The target was an acetyltransferase, and the binder was a 122-residue nanobody (VHH). The site combined a helix end and loop near the target's N-terminus with strands and loops from farther along its chain.

Target sequence: MTTERDKMLAGQLYDASDAELKTARKQAREKIRNFNQEVVDTKRTELLKSWLGSTGENIYIEPHFACDYGTNIHVGENFYANFNCTMLDVCEIRIGKNAMLGPNVQLLTPLHPLDAEERIAGLEYGAPITIGDNVWIGGGAIILPGVKLGNNVVVGAGAVVTKSFGDNVVIAGNPARVIKRIDNEMGEI

Starting nanobody: QVQLQESGGGLVQAGGSLRLSCTTSGFTLSELAVSWFRQAPGEEREFVGAIFVETEITYYADSVKGRFTISRDNAKNTFYLQMNSLKTEDTAVYYCAAAGILPGVLGASVYWGQGTQVTVSS

Computed backbone of the complex, before any changes:
């Protein structure tokens, strides 16, 4: 028995007006409101731990955080996100350990049909985002659906990441490209 | 211009295995995901599973999880559905679909194959 939620997570065309999905988004909106109005850091973190799909122990997100569900967001140990980050988790967003997001970072998993009739009918789909360990995403960067970033990646501020990148690179620009390789040899490269 | 062609269907005994192929051609958009659907007579089309090309992440419907596996040919525009431990309720026409992304516009197009019949006898 395939639900609209199952289709959504699998990146298939799904009906966003489905009753289960509408209820889930309404519940997420309540959690977003509670999170963003809470001034006590430890209480905000408690809200995230009870809400997000999975978290590490030491995590921190600044308000105003926005997402579609929250339950499809998975963050590792020592996750940090600065102000006004958006994580649209129609498909899963998975982030490794020690990730740092600058302010106004957008992680976008939804996609819309290029075909106008399908789009007007309200059909959607998406693709997951996977981010490795020790990634630093500069403020205002946008990560597009289906992107995989490896470990030890630095994303320049304002970058638009339209494709996947492997480990140990600095990427920047729109569209983002490698501008430097990170090397752990004795001061070379 | 874009074409998808399924192959590998046929008659198989319950408990048996079958491997379907989906070959893509004429594709001008970057591939994002390839998925499999099935439709039994008188039923609505049902999602079976998908593979996302960039992340290599797979998803499966609960009804096939653990029995079906999606994979990709390293060198070709070919995707496979390996179906193991087949049951009579797996009898259906199987369709592949491919979604391509137009980078930078958050848009995609989905293209469908013609279908291949799988019949599982008891």
């Amino acid at each position: 028995m395939t639900t609209e939620r199952d289709k959504m997570l699998a990146g298939q065309l799904y009906d966003a007006s489905d009753a289960e999905l509408k209820t889930a988004r309404k519940q997420a909106r309540e959690k977003i409101r509670n999170f963003n109005q809470e001034v006590v850091d430890t209480k905000r973190t408690e809200l995230l731990k009870s809400w997000l799909g999975s978290t590490g122990e030491n995590i921190y997100i600044e308000p105003h955080f926005a997402c579609d569900y929250g339950t499809n967001i998975h963050v590792g140990e020592n996750f940090y996100a600065n102000f006004n980050c958006t994580m649209l988790d129609v498909c899963e967003i998975r982030i490794g350990k020690n990730a740092m997001l600058g302010p106004n970072v957008q992680l976008l998993t939804p996609l819309h049909p290029l075909d106008a009739e399908e789009r007007i009918a309200g059909l959607e789909y998406g693709a997951p985002i996977t981010i490795g360990d020790n990634v630093w995403i500069g403020g205002g960067a946008i990560i597009l659906p289906g992107v995989k970033l490896g470990n030890n990646v630095v994303v320049g501020a304002g970058a638009v990441v339209t494709k996947s990148f492997g480990d140990n690179v600095v990427i920047a620009g729109n569209p983002a490209r490698v501008i430097k390789r990170i090397d752990n040899e004795m001061g070379e490269i | 211009q874009v074409q998808l062609q399924e192959s590998g269907g046929g008659l198989v005994q319950a408990g048996g295995s079958l491997r379907l192929s989906c070959t893509t051609s004429g594709f001008t958009l970057s591939e994002l995901a390839v998925s499999w659907f099935r439709q039994a007579p008188g039923e609505e089309r049902e999602f079976v599973g998908a593979i996302f090309v960039e992340t290599e992440i797979t998803y499966y419907a609960d009804s096939v999880k653990g029995r079906f596996t999606i994979s990709r040919d390293n060198a070709k525009n070919t995707f496979y559905l390996q179906m193991n431990s087949l049951k009579t309720e797996d009898t259906a026409v199987y369709y592949c679909a491919a979604a391509g992304i137009l980078p930078g516009v958050l848009g995609a197009s989905v293209y469908w194959g013609q279908g291949t019949q799988v019949t599982v006898s008891s």

Residues are numbered sequentially along each chain, without an antibody numbering scheme. All structures and effects on binding were computed rather than measured, so any of them may be mistaken.

In the starting model, the nanobody's CDR2 lay across target Leu9 to Gly11, Ala127 and Pro128, and reached out to Lys148 and Ser164. Its framework residues Phe37 and Phe47 rested against target Gln12. CDR3 formed backbone hydrogen bonds with target His112 and Leu114 and touched Tyr125, Leu144 and Pro145. Each step was made from, and compared with, the best design up to that point, called the baseline.

Step 1, F52L in CDR2, ranked lower than the starting design. Binder Phe52 had bridged two segments of the target, Ala10 and Gly11 on one side and Ala127 and Pro128 on the other. With leucine, the nanobody could not be placed reliably. Those small target residues probably suited a broad, flat ring better than a shorter, branched side chain.

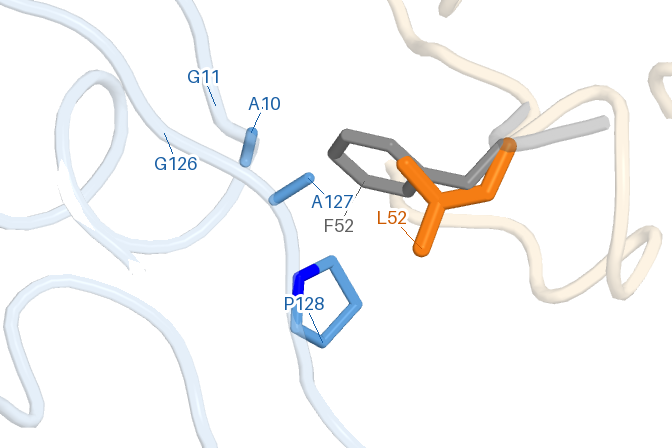
F52L is overlaid on the earlier pose, with the old side chain in gray, the new one in orange and target Ala10, Gly11, Ala127 and Pro128 in blue. Throughout, dashed lines are the polar contacts of just the one model drawn; the text counts only contacts that most of the models share.

Step 2 combined CDR2 and CDR3 mutations in T55P+G107I, and predicted affinity fell. Binder Thr55 had leaned on target Lys148, while Gly107 had only grazed target Leu111, His112 and Leu114. The variant gave no dependable binding geometry. Proline restricts the backbone, as does trading glycine for a β-branched residue, so either loop might have been strained, but the two effects could not be separated.

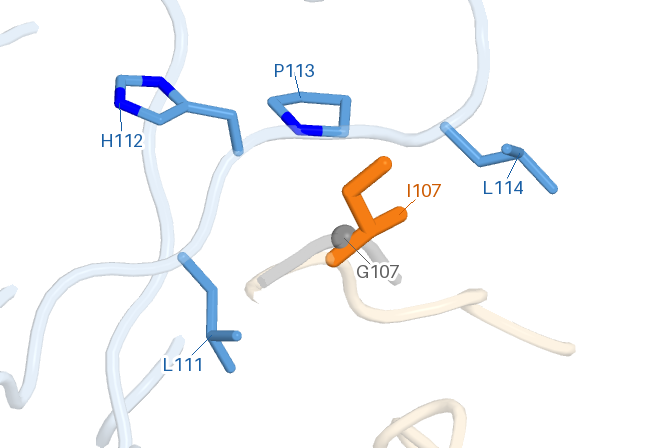
G107I is shown beside target Leu111, His112, Pro113 and Leu114.

In step 3, G107F alone was inferior by the score. The glycine had made little contact itself, but it sat between binder Leu106 and Ala108, which both hydrogen-bonded to the target's backbone. A rigid aromatic ring may have been hard to fit without disturbing that pairing, although the modelled complex was too uncertain to show it.

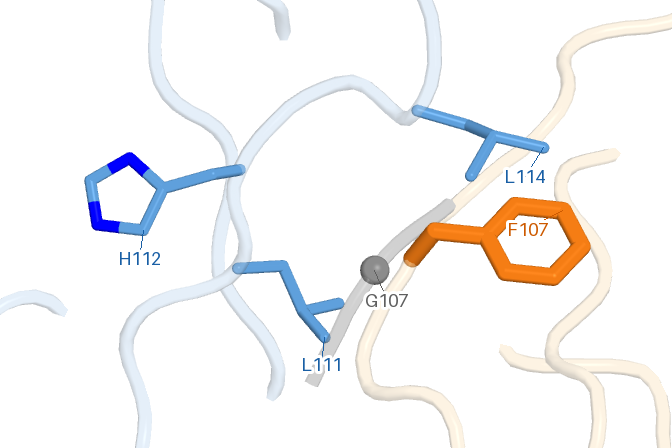
G107F appears with target Leu111, His112 and Leu114.

Step 4, S35I+L106F, was predicted to be damaging. Ser35 in CDR1 had hydrogen-bonded to target Gln12, and the side chain of Leu106 in CDR3 had nestled against target Leu144 and Pro145. No clear placement emerged for the variant. Losing the serine hydroxyl and crowding the leucine's patch were both plausible causes. The starting design remained the baseline.

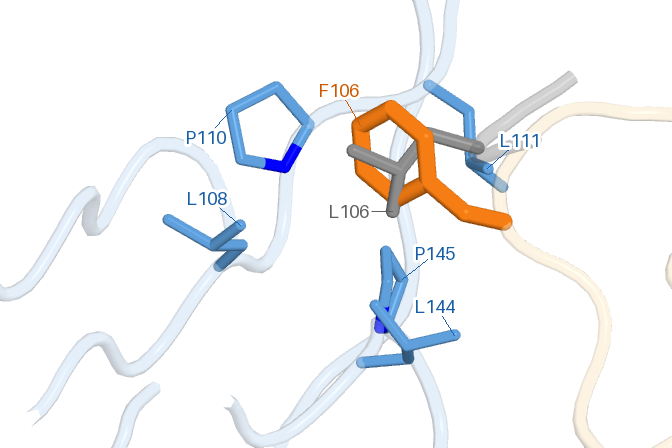
L106F is drawn among target Leu108, Pro110, Leu111, Leu144 and Pro145.

With V110R in CDR3, step 5, predicted affinity rose sharply. Valine had touched only target Tyr125. Arginine kept that contact, extended to target Leu13 and hydrogen-bonded to Tyr125 through its own backbone. Its long side chain can lie along an aromatic ring while leaving the charged tip near water, so added reach was a likely source of the gain. V110R was carried forward.

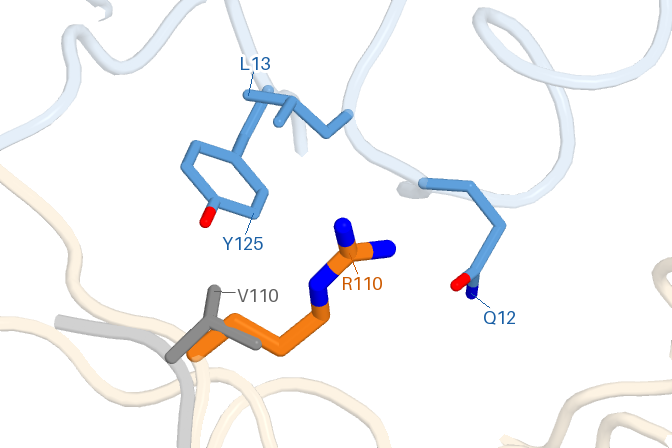
V110R is shown next to target Gln12, Leu13 and Tyr125.

Step 6 introduced I101R, also in CDR3, and ranked far lower than the new baseline. Binder Ile101 had made a hydrophobic contact with target Leu111, and the arginine variant had no trustworthy docked arrangement. The likely cost was putting a charge against a nonpolar side chain, which could not compensate it for lost hydration.

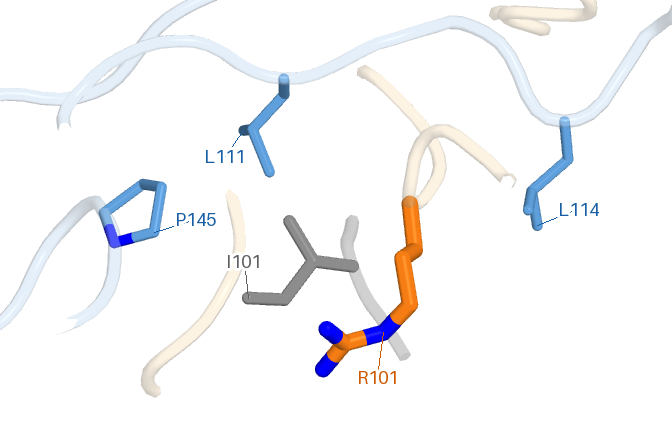
I101R is superimposed on the earlier pose near target Leu111, Leu114 and Pro145.

The CDR3 pair L106W+S109Y, step 7, was inferior to the baseline by the score. Tryptophan kept the leucine's contacts with target Leu144 and Pro145 and added Leu108, but the backbone hydrogen bond to target His112 disappeared. Binder Tyr109 settled against target Leu114, which serine had only brushed, while binder Arg110 lost its packing against Leu13 and Tyr125. The larger rings seemed to gain local contact at the expense of the whole loop's fit.

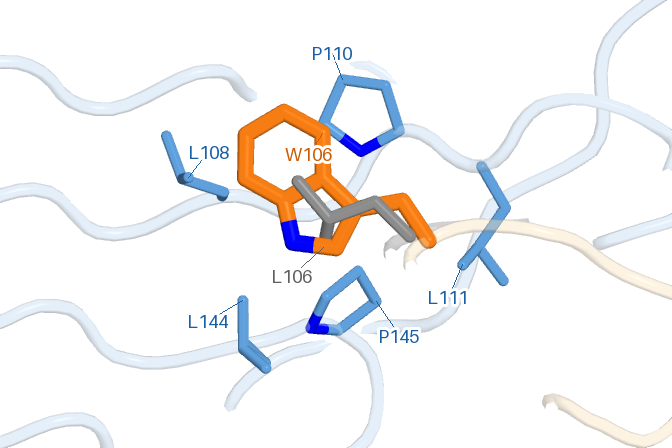
L106W appears among target Leu108, Pro110, Leu111, Leu144 and Pro145.

Step 8 changed CDR2 with F52S+Y59R, and predicted affinity fell steeply. Binder Phe52 and Tyr59 had together covered target Leu9 to Gly11, with Phe52 also spanning to Ala127 and Pro128. The variant's position on the target was unresolved. Replacing both rings with polar groups presumably stripped away much of that packing, though the share due to each mutation was unknown.

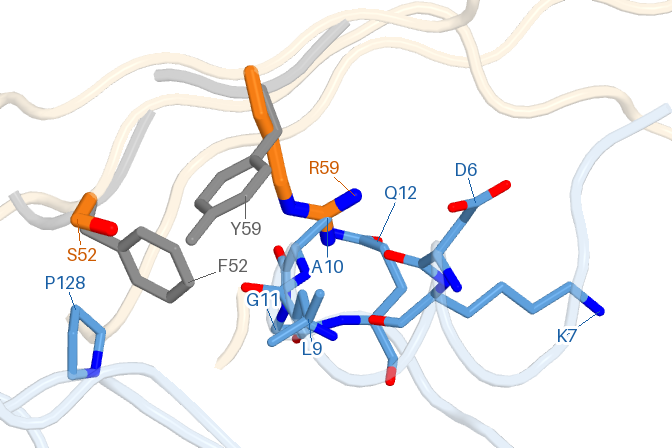
F52S+Y59R is laid onto the earlier pose, with target residues including Leu9, Ala10, Gly11 and Pro128.

Step 9, A99L+G107L in CDR3, was predicted to be strongly advantageous. Both original residues had scarcely reached the target. Now binder Leu99 pressed against target Tyr125, and Leu107 against target His112 and Leu114. Elsewhere, binder Glu54, Thr55 and Leu106 gained packing with target Ser164, Pro128 and Leu111, respectively. Binder Ser35 lost its hydrogen bond to Gln12, and Phe47 its contacts with target Thr2 and Ala10.

The leucines probably filled spare room at the interface, but neither was tested alone. At position 107, leucine may have fitted where β-branched isoleucine and bulkier phenylalanine had not, although those were tried without Leu99 and Arg110. Both mutations joined V110R in the baseline.

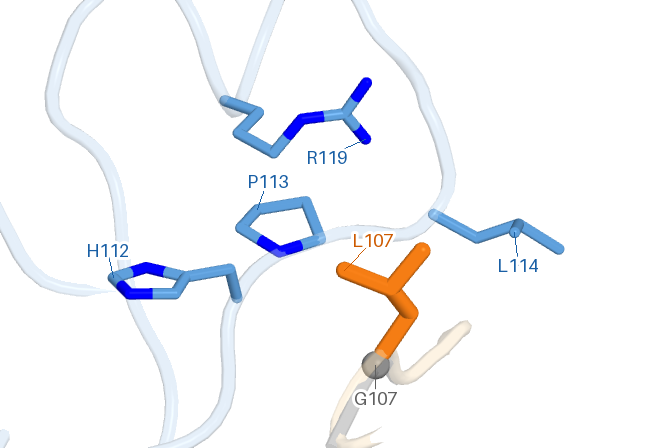
G107L is shown with target His112, Pro113, Leu114 and Arg119.

F52Y, in step 10, ranked lower. Tyrosine retained the ring's contacts with target Ala10, Gly11, Ala127 and Pro128, and added hydrogen bonds to the backbone of Leu9 and Gly11. Nearby, binder Thr55 came away from target Pro128. The new bonds may not have repaid the cost of burying a hydroxyl and shifting CDR2, so Phe52 remained the higher-ranked choice despite making no such bonds.

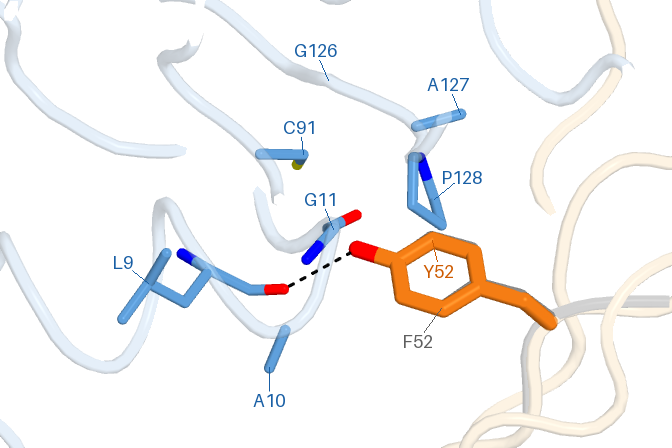
F52Y is drawn near target Leu9, Ala10, Gly11, Ala127 and Pro128.

Step 11 made E54N+R110L, which was predicted to be damaging. In CDR2, Asn54 preserved glutamate's hydrogen bond and packing with target Ser164 and added a bond to the backbone of target Gly146, while binder Thr55 lost Pro128. In this baseline, binder Arg110 hydrogen-bonded to target Gln12 as well as lying against Tyr125, and leucine kept only the Tyr125 contact. The missing Gln12 bond was a reasonable suspect, but the asparagine could also have contributed.

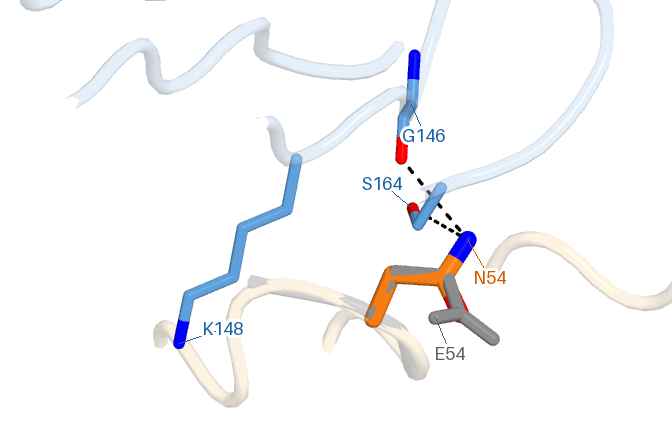
E54N appears beside target Gly146, Lys148 and Ser164.

In step 12, F52Q was far inferior by the score. The bridge that binder Phe52 had made from target Ala10 and Gly11 to Ala127 and Pro128 gave way to an ill-defined complex. A flexible, polar glutamine was presumably a poor substitute for a rigid ring on this largely nonpolar surface.

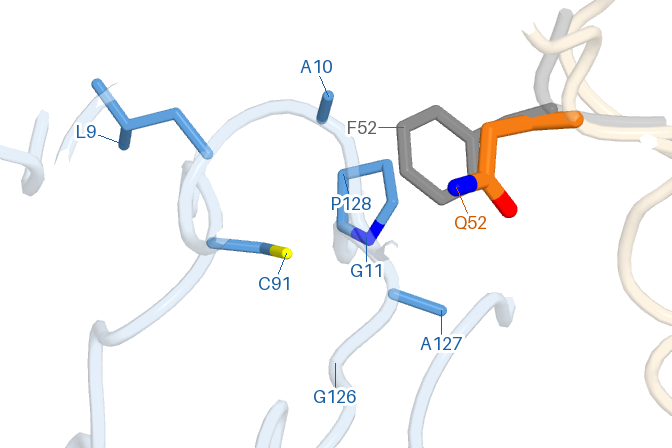
F52Q is shown among target Leu9, Ala10, Gly11, Ala127 and Pro128.

Step 13, F52Q+L106M, ranked far below the baseline. Here the contacts could be read: binder Gln52 touched target Ala127 and Pro128 but no longer Ala10 or Gly11. Binder Met106 kept the backbone bond to His112 and the packing with Leu144 and Pro145, exchanging target Leu111 for Leu108. Binder Phe47 regained target Ala10, but Phe37 and Arg110 lost their interactions with Gln12, and Thr55 lost Pro128. Since F52Q had been strongly damaging by itself in the predictions, this step said little about methionine.

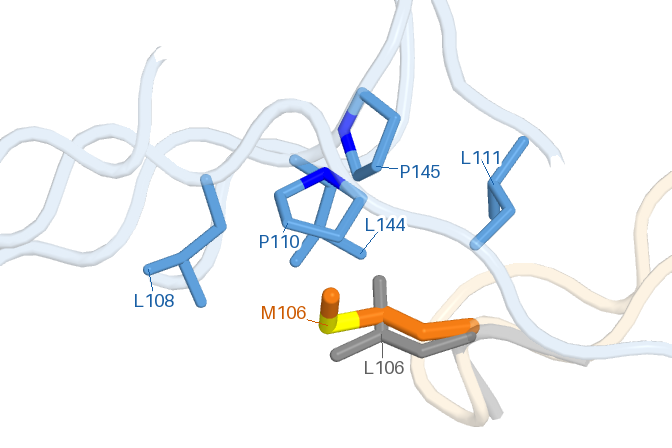
L106M is drawn with target Leu108, Pro110, Leu111, Leu144 and Pro145.

Step 14 was R110I, and predicted affinity fell. Isoleucine still lay against target Tyr125 but could not supply arginine's hydrogen bond to target Gln12, and no other contact changed. Together with the valine and leucine variants, this suggested that nonpolar packing met only part of the need at position 110, and that length and a polar tip mattered too.

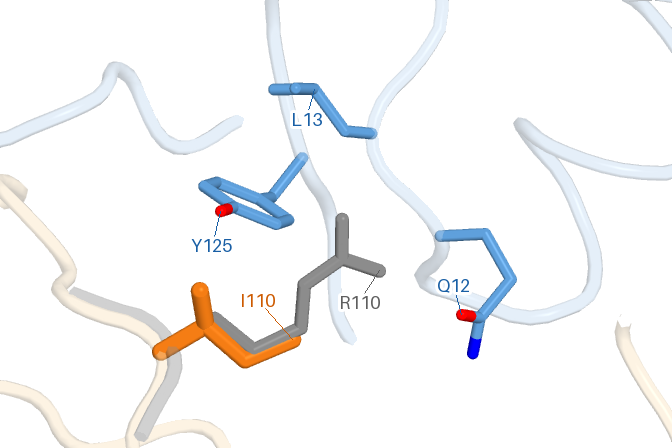
R110I appears next to target Gln12, Leu13 and Tyr125.

Step 15, S30D+V105T, was superior to the baseline by the score. Position 30 in CDR1 had no consistent contact with the target as either serine or aspartate. In CDR3, Thr105 just grazed target Leu144, whereas valine had made no lasting contact. Binder Thr55 gained packing with target Thr130, and Leu106 lost its contact with Leu111. These peripheral changes did not clearly explain the improvement. Both mutations were kept.

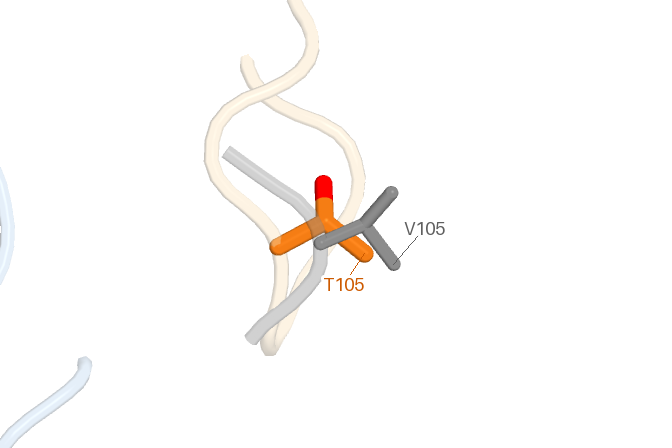
V105T is shown with no target residue near enough to be drawn.

The best design overall was S30D+A99L+V105T+G107L+V110R. It ranked far higher than the starting nanobody, and its interface was predicted with confidence.

Final nanobody: QVQLQESGGGLVQAGGSLRLSCTTSGFTLDELAVSWFRQAPGEEREFVGAIFVETEITYYADSVKGRFTISRDNAKNTFYLQMNSLKTEDTAVYYCAALGILPGTLLASRYWGQGTQVTVSS

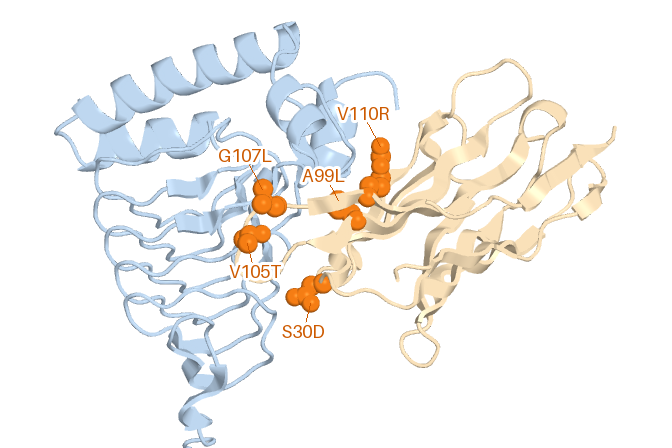
The whole final complex is shown with the target in pale blue, the nanobody in pale orange and the side chains that differ from the start as orange spheres.

Against this target, the predictions favored phenylalanine at binder position 52, spanning target Ala10, Gly11, Ala127 and Pro128. Every replacement tried there ranked lower, even tyrosine. Around it, the best design kept Tyr59 on target Leu9 and Ala10, Thr55 and Ile57 on Pro128, a hydrogen bond from Glu54 to Ser164, and the framework rings Phe37 and Phe47 against Gln12.

In CDR3, they favored backbone pairing of binder Leu106 and Ala108 with the target's His112 to Leu114 stretch, surrounded by aliphatic side chains: Ile101 against target Leu111, Leu106 against Pro145, and the jointly introduced Leu99 and Leu107 against Tyr125 and against His112 and Leu114, respectively. Position 110 did best with arginine, which could both cover target Tyr125 and hydrogen-bond to Gln12. The predictions argued against a smaller or more polar residue at 52, arginine at 101, a purely aliphatic residue at 110 and phenylalanine at 107. Aromatic residues at 106 also appeared only in lower-ranked variants, though always alongside another mutation.